Researcher: How does a nanobody grip a surface where greasy side chains lie among acidic ones? That is the problem at this site on a septum formation family protein from Micrococcales.

The target sequence is: MRTFTRPAAVASAALLLVGLSGCSESVFDLEVGDCMNSPDVADEELSSVSTVPCDEPHDAEAYAAMMFEDGDFPGLQGVVSASEAYCLDEFETFIGLPYDASELGVTSIYPTQDSWDRLDDREVLCLVIDEQGDVTGSLEGAQR

The starting nanobody is: EVQLVESGGGLVQAGGSLRLSCVASGIDLEFLATAWYRQPPGNERDWVATINVFQTDYADSVKGRFTVSRDNAKNTLYLQMNSLEPEDTATYYCWDGFHDIWGQGTLVTVSS

The predicted pose of the binder on its target:
């Protein structure tokens, strides 16, 4: 009778996915549902963000996104105003309370002239922030 | 009622520094985008700097010389202006994008 067989899978193993908390990712790779930590100091011309798995402690979550249409850069005041109006409308749907009634914060990551021109950036990403930190899981439906 | 009140303007010689303040009441500045604008005499209001939790951004003419920051405990936005030039002479306003409101302005005059 034959005596083998199986290949060993190799494992290798290696893989541990080590739970690296706080990996940096390009800001263009962020998606709705990503969890992250807000920086201690706002970055000039933001290019990367520290994301973490949502089941690990974090203070911020991306909850909505929109895209500007292609074309000339609308001007930073217009981009900021549109981004905030959009993110505040979406906040109520996501959290279950209007912003003015919530204890949570809202902010956004939005295109600048440079990222619009050099990186074809058109995305507004809306972020909810819990100033207390140590959130695990999603803030969807938190109603606080 | 929501109000923004700027202060800290004045006369300064070229090469000097000033720090402007904008105190907010009726809103919390902590997370929302707020900005500094300026209106040179006889000209339109120009954007200077914007800050929110993740980003600061500056007009090219002030990069490296001006720094925007916030003190959340005092609900106050700041503009640190260094290496001032006569072209920086303007009335400086803070702006809150969510409520679309402006302060009254504070005049900065940079003498040559």
């Amino acid at each position: 009778m034959r005596t083998f067989t199986r290949p060993a899978a190799v494992a290798s193993a290696a893989l541990l996915l080590v739970g690296l908390s706080g990996c940096s990712e390009s800001v263009f790779d962020l998606e709705v549902g990503d969890c992250m930590n807000s920086p201690d100091v706002a970055d000039e011309e933001l290019s990367s963000v520290s994301t973490v798995p949502c089941d690990e402690p974090h203070d911020a979550e991306a909850y909505a996104a929109m895209m500007f249409e292609d074309g000339d850069f609308p001007g930073l005041q217009g981009v900021v105003s549109a981004s905030e109006a959009y993110c505040l409308d979406e906040f109520e749907t996501f959290i279950g309370l209007p912003y003015d009634a919530s204890e949570l914060g809202v902010t956004s990551i939005y295109p600048t002239q440079d990222s619009w021109d050099r990186l074809d950036d058109r995305e507004v990403l809306c972020l909810v922030i819990d100033e207390q930190g140590d959130v695990t899981g999603s803030l969807e439906g938190a109603q606080r | 009622e929501v109000q923004l009140v700027e202060s800290g303007g004045g006369l300064v010689q070229a090469g000097g520094s000033l720090r402007l303040s904008c105190v907010a009441s009726g809103i919390d500045l902590e997370f929302l985008a707020t900005a500094w604008y300026r209106q040179p005499p006889g000209n339109e209001r120009d954007w200077v700097a914007t800050i929110n939790v993740f980003q600061t951004d500056y007009a090219d003419s002030v990069k490296g010389r001006f720094t925007v920051s916030r003190d959340n405990a005092k609900n106050t936005l700041y503009l640190q202006m260094n290496s001032l030039e006569p072209e920086d002479t303007a009335t400086y306003y803070c702006w809150d994008g969510f409520h679309d409101i402006w302060g009254q302005g504070t005049l900065v005059t940079v003498s040559s």

Modeller: All structures and binding effects here are predicted rather than measured. Numbering runs sequentially along each chain, not by an antibody scheme. Each design alters the baseline, meaning the best binder so far.

Researcher: In the binder's CDR2 loop, Phe54 rests against target Ser38, Pro39, Thr107, Ile109 and Leu127, with a backbone hydrogen bond to Asp43. True or false: changing Phe54 to Asp weakens binding.

Modeller: True, predicted binding is far worse. The binder shifts, and the aspartate only grazes another patch. A small, charged group probably cannot replace the ring's hydrophobic packing.

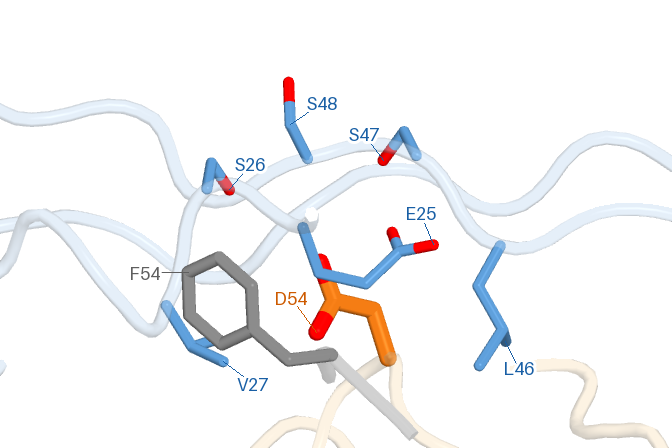
Phe54 to Asp near target Val27, Leu46 and Ser47, with the old binder overlaid on the new pose, the old side chain gray, the new orange and target residues blue. Here and below, any dashes link polar atoms that lie close in one sampled model; the discussion ignores those that don't recur across predictions.

Researcher: Phe31, in CDR1, contacts target Gly105 and Ile129, and its backbone bonds to Thr107. How would Phe31 to His fare?

Modeller: Likely on par with the baseline, so Phe stays. Histidine keeps those contacts and adds a hydrogen bond to target Glu131, suggesting either ring fits.

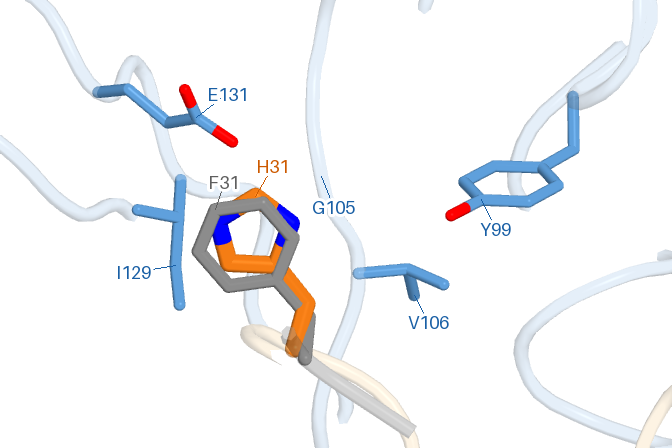
Phe31 to His beside target Gly105, Ile129 and Glu131.

Researcher: Does Phe54 to Gly, removing the ring from target Ile109 and its neighbors, weaken binding?

Modeller: Yes, severely, in the prediction. The pose shifts again, leaving glycine scarcely in contact. With no charge introduced, this points to the missing ring.

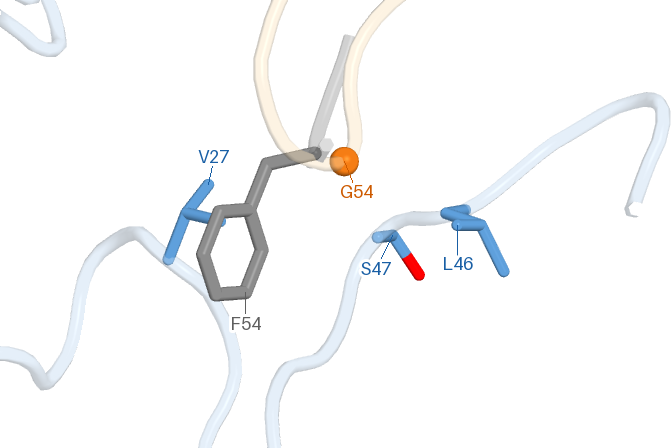
Phe54 to Gly near target Val27, Leu46 and Ser47, with the old binder overlaid on the new pose.

Researcher: Binder Tyr58 lies against target Glu44. True or false: Tyr58 to Asp costs affinity.

Modeller: False; predicted binding is about the same, and Tyr stays. The aspartate sits near Glu44's like charge, but a new salt bridge from binder Lys63 to that glutamate may compensate.

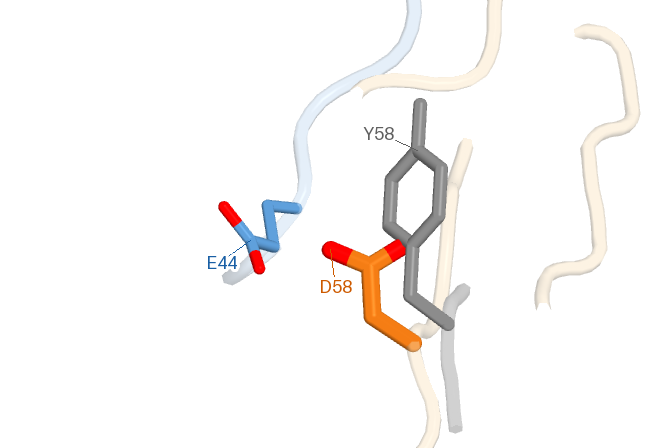
Tyr58 to Asp beside target Glu44.

Researcher: In CDR3, Trp95 covers target Gln77 and Val80, while the binder's Asp100 only brushes Gln77. How would Trp95 to Asn with Asp100 to Leu fare?

Modeller: Likely worse than the baseline. The binder moves, the asparagine finds no lasting contact, and the leucine hardly reaches target Tyr99 and Asp100. Losing tryptophan's broad surface may be responsible, but the substitutions came together.

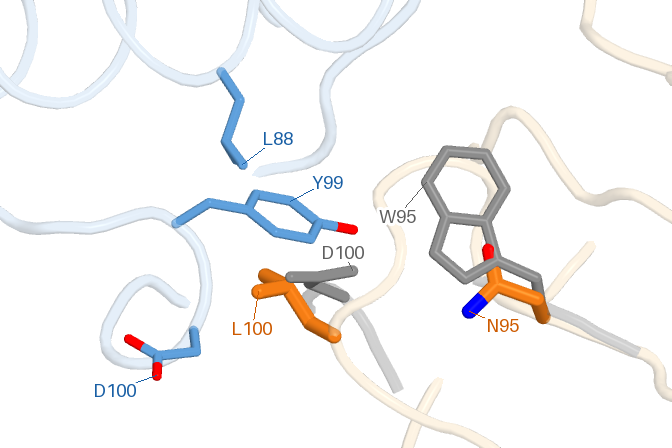
Trp95 to Asn and Asp100 to Leu, with target Leu88, Tyr99 and Asp100 and the old binder overlaid on the new pose.

Researcher: Leu32, in CDR1, touches target Val106. Does Leu32 to Phe weaken binding?

Modeller: No, it strengthens predicted binding, and this design becomes the baseline. The ring keeps Val106 and reaches target Glu84 and Tyr99, probably filling space that leucine leaves open.

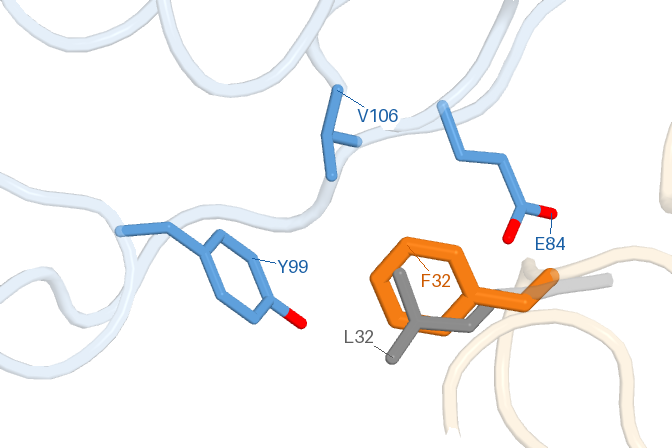
Leu32 to Phe among target Glu84, Tyr99 and Val106.

Researcher: True or false: changing that ring, Phe32 to His, between the same three target residues, weakens binding.

Modeller: False; it is predicted to bind about as well. Histidine trades the packing for a hydrogen bond to target Tyr99, which may offset the loss. The baseline keeps Phe32.

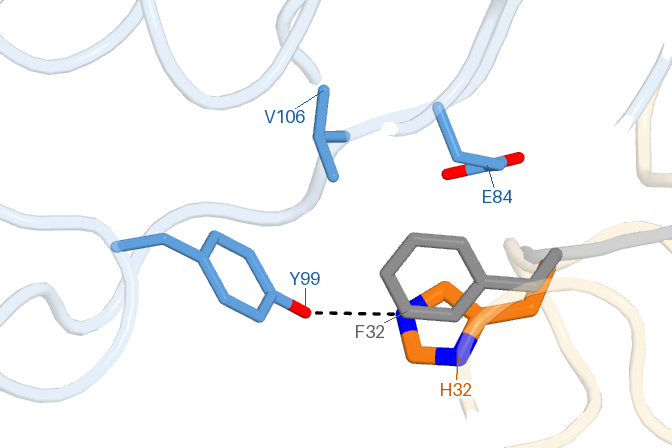
Phe32 to His among target Glu84, Tyr99 and Val106.

Researcher: Beside Phe32, binder Ala33 touches target Val80 and Tyr110, and its backbone bonds to Glu84. Were the binder to carry Phe32 to Arg and Ala33 to Asn, how would it fare?

Modeller: Likely far worse. Arginine merely skims target Tyr99, though asparagine adds hydrogen bonds to target Glu84, Thr107 and Ser108. Those bonds may not repay the lost ring packing, but neither substitution can be blamed alone.

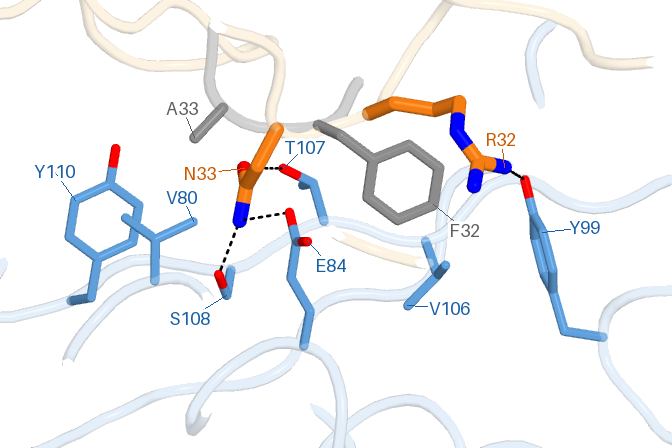
Phe32 to Arg and Ala33 to Asn near target Val80, Glu84, Tyr99, Thr107 and Ser108.

Researcher: Gln55, in CDR2, lies on target Ile109 and Tyr110 and hydrogen-bonds to the latter's backbone. Does Gln55 to Asp weaken binding?

Modeller: Yes, it is predicted to. Aspartate holds no stable contact, plausibly because it is shorter and lacks glutamine's hydrogen-bond donor.

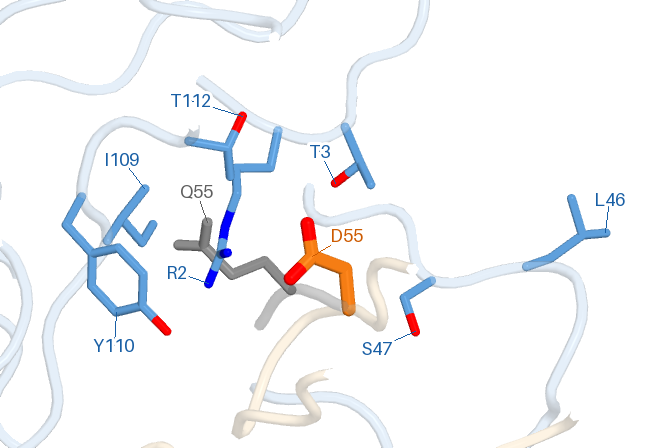
Gln55 to Asp with target Leu46, Ile109, Tyr110 and Thr112.

Researcher: Phe98, in CDR3, leans on target Leu88, and its backbone bonds to Glu84. True or false: Phe98 to Arg binds less well.

Modeller: False; predicted binding improves, and Arg98 joins the baseline. It keeps both contacts and forms a salt bridge with target Asp100. Its hydrocarbon stem seems to stand in for the ring while its charged tip meets the acid.

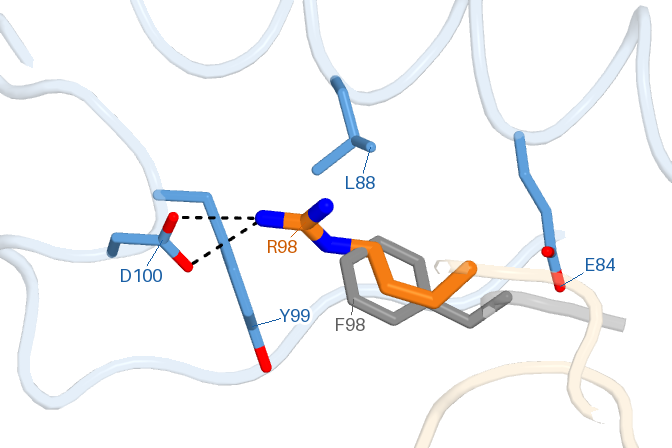
Phe98 to Arg near target Glu84, Leu88, Tyr99 and Asp100.

Researcher: Asn52, in CDR2, hydrogen-bonds to target Thr107 and the backbone of Ser108. How would Asn52 to Tyr fare?

Modeller: Likely far worse than the baseline. Tyrosine contacts target Thr107, Ser108 and Tyr110 and still bonds to Ser108. However, binder Phe31 loses its backbone bond, and Phe32 loses target Leu88 and Val106. The added bulk probably pries CDR1 away.

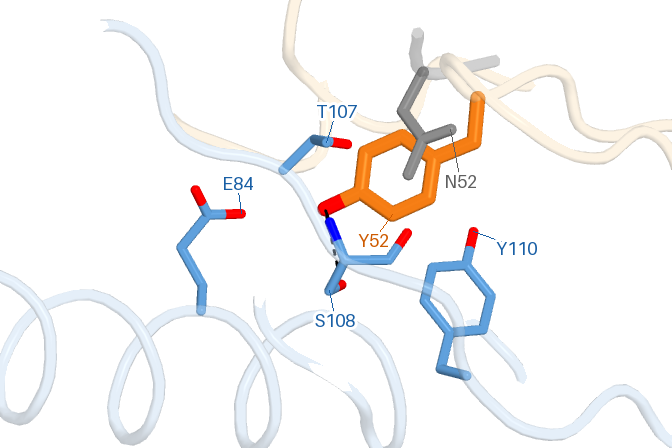
Asn52 to Tyr beside target Thr107, Ser108 and Tyr110.

Researcher: Gly97, in CDR3, only just meets target Glu84. Does Gly97 to Glu weaken binding?

Modeller: Yes, modelled binding falls. The glutamate presses against target Val80, Ser81 and Glu84, and binder Ala33 and Arg98 lose their backbone bonds to Glu84. Repulsion between the acids is a likely cause.

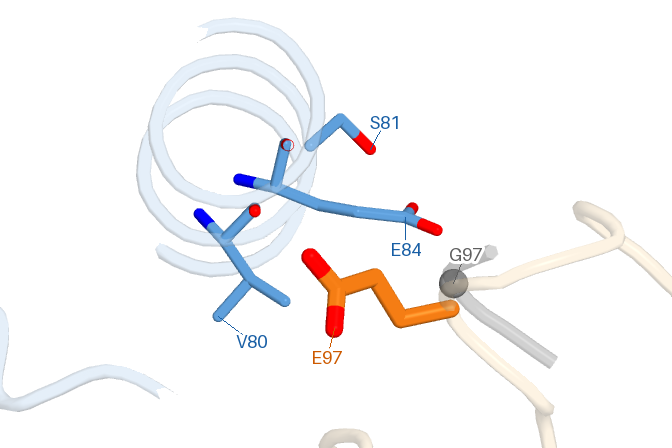
Gly97 to Glu beside target Val80, Ser81 and Glu84.

Researcher: Binder Phe54 now touches target Met36 as well as its original partners. True or false: Phe54 to Asn weakens binding.

Modeller: True, and the predicted loss is large. Asparagine leaves that patch for packing and a backbone bond with target Leu46. Like aspartate and glycine, it presumably lacks the hydrophobic bulk needed here.

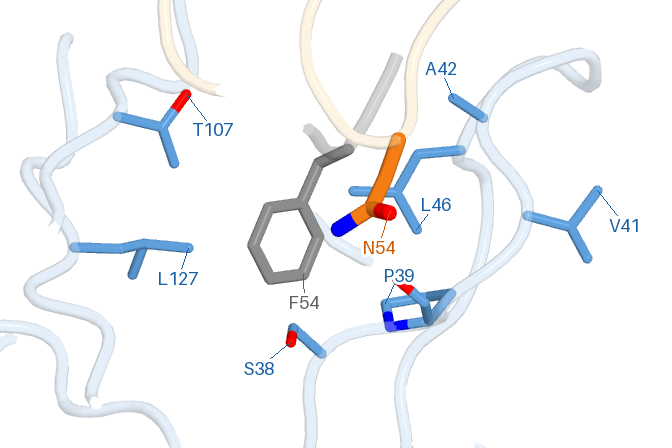
Phe54 to Asn with target Ser38, Pro39, Leu46, Thr107 and Leu127.

Researcher: Binder Thr50 touches target Leu76, and Trp95 still covers target Gln77 and Val80. How would Thr50 to Glu with Trp95 to Tyr fare?

Modeller: Likely worse. Glutamate keeps Leu76 and gains a hydrogen bond to target Tyr110, but tyrosine holds only Gln77, and binder Asn52 loses its bond to target Thr107. Either reduced packing or a disturbed CDR2 could explain it.

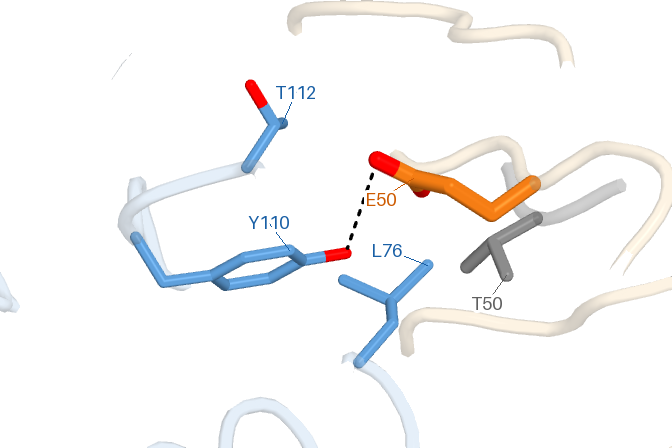
Thr50 to Glu near target Leu76, Tyr110 and Thr112.

Researcher: Glu30, in CDR1, sits near the like charge of target Glu131, and binder Gly97 still grazes target Glu84. Does Glu30 to Lys with Gly97 to Ser weaken binding?

Modeller: No, predicted binding strengthens, and both enter the baseline. Lysine forms a salt bridge with Glu131, and serine hydrogen-bonds to Glu84, although binder Arg98 loses its backbone bond there. Both seem suited to their acidic partners, but their contributions cannot be separated.

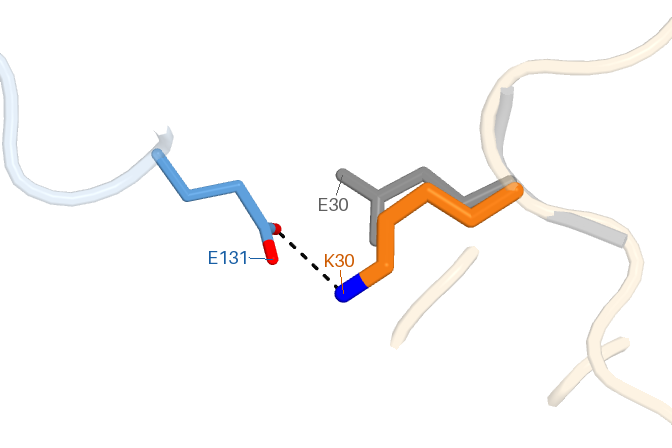
Glu30 to Lys beside target Glu131.

Researcher: The binder's Asp100 makes only glancing contact with target Gln77. True or false: Asp100 to Asn weakens binding.

Modeller: False; computed binding is about the same, so Asp stays. Asparagine is just as peripheral, which suggests this charge matters little.

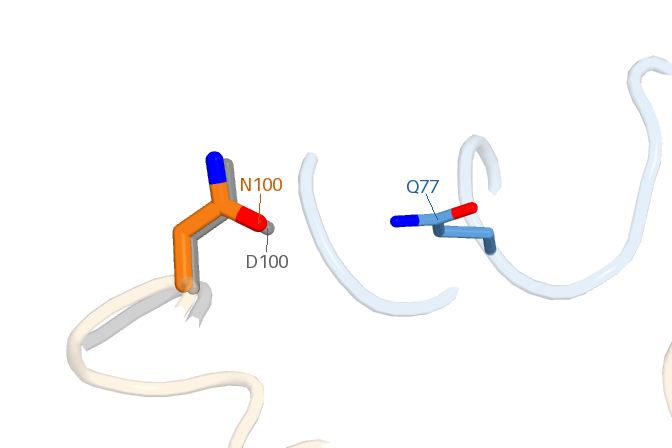
Binder Asp100 to Asn near target Gln77.

Researcher: Which design is best overall?

Modeller: The one carrying Glu30 to Lys, Leu32 to Phe, Gly97 to Ser and Phe98 to Arg. It is predicted to bind far better than the start, with a confidently modelled interface.

Its sequence is: EVQLVESGGGLVQAGGSLRLSCVASGIDLKFFATAWYRQPPGNERDWVATINVFQTDYADSVKGRFTVSRDNAKNTLYLQMNSLEPEDTATYYCWDSRHDIWGQGTLVTVSS

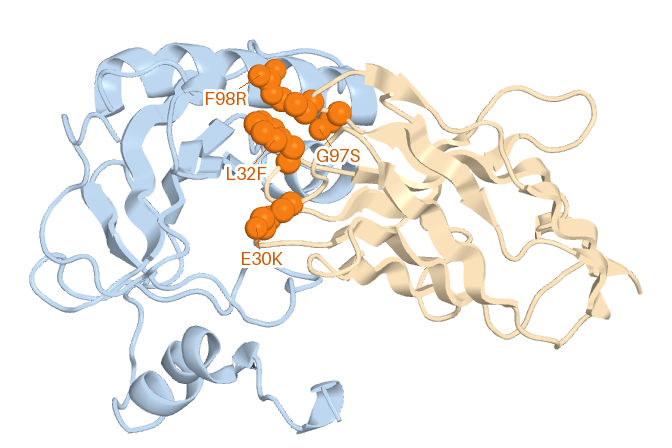
The final complex, with the target pale blue, the binder pale orange and side chains that differ from the start as orange spheres.

Researcher: So what does this target want from a binder?

Modeller: The predictions favor rings on its hydrophobic patches. Binder Phe54 appears central, lying against target Met36, Pro39, Val49, Ile109 and Leu127. Binder positions 31 and 32 accept either phenylalanine or histidine. Trp95, over target Gln77 and Val80, looks worth keeping, though it is only ever replaced alongside another residue.

They also favor positive charges and hydrogen-bond donors facing the acids: binder Arg98 at target Asp100 and, judged as a pair, binder Lys30 and Ser97 at target Glu131 and Glu84. Along the target stretch from Thr107 to Tyr110, they prefer a compact asparagine at binder position 52 and glutamine over aspartate at 55.

They disfavor small or polar replacements at 54, a bulky ring at 52, an acid at 97, and arginine at 32 combined with asparagine at 33. New hydrogen bonds are not expected to guarantee better binding when existing packing is lost along the way.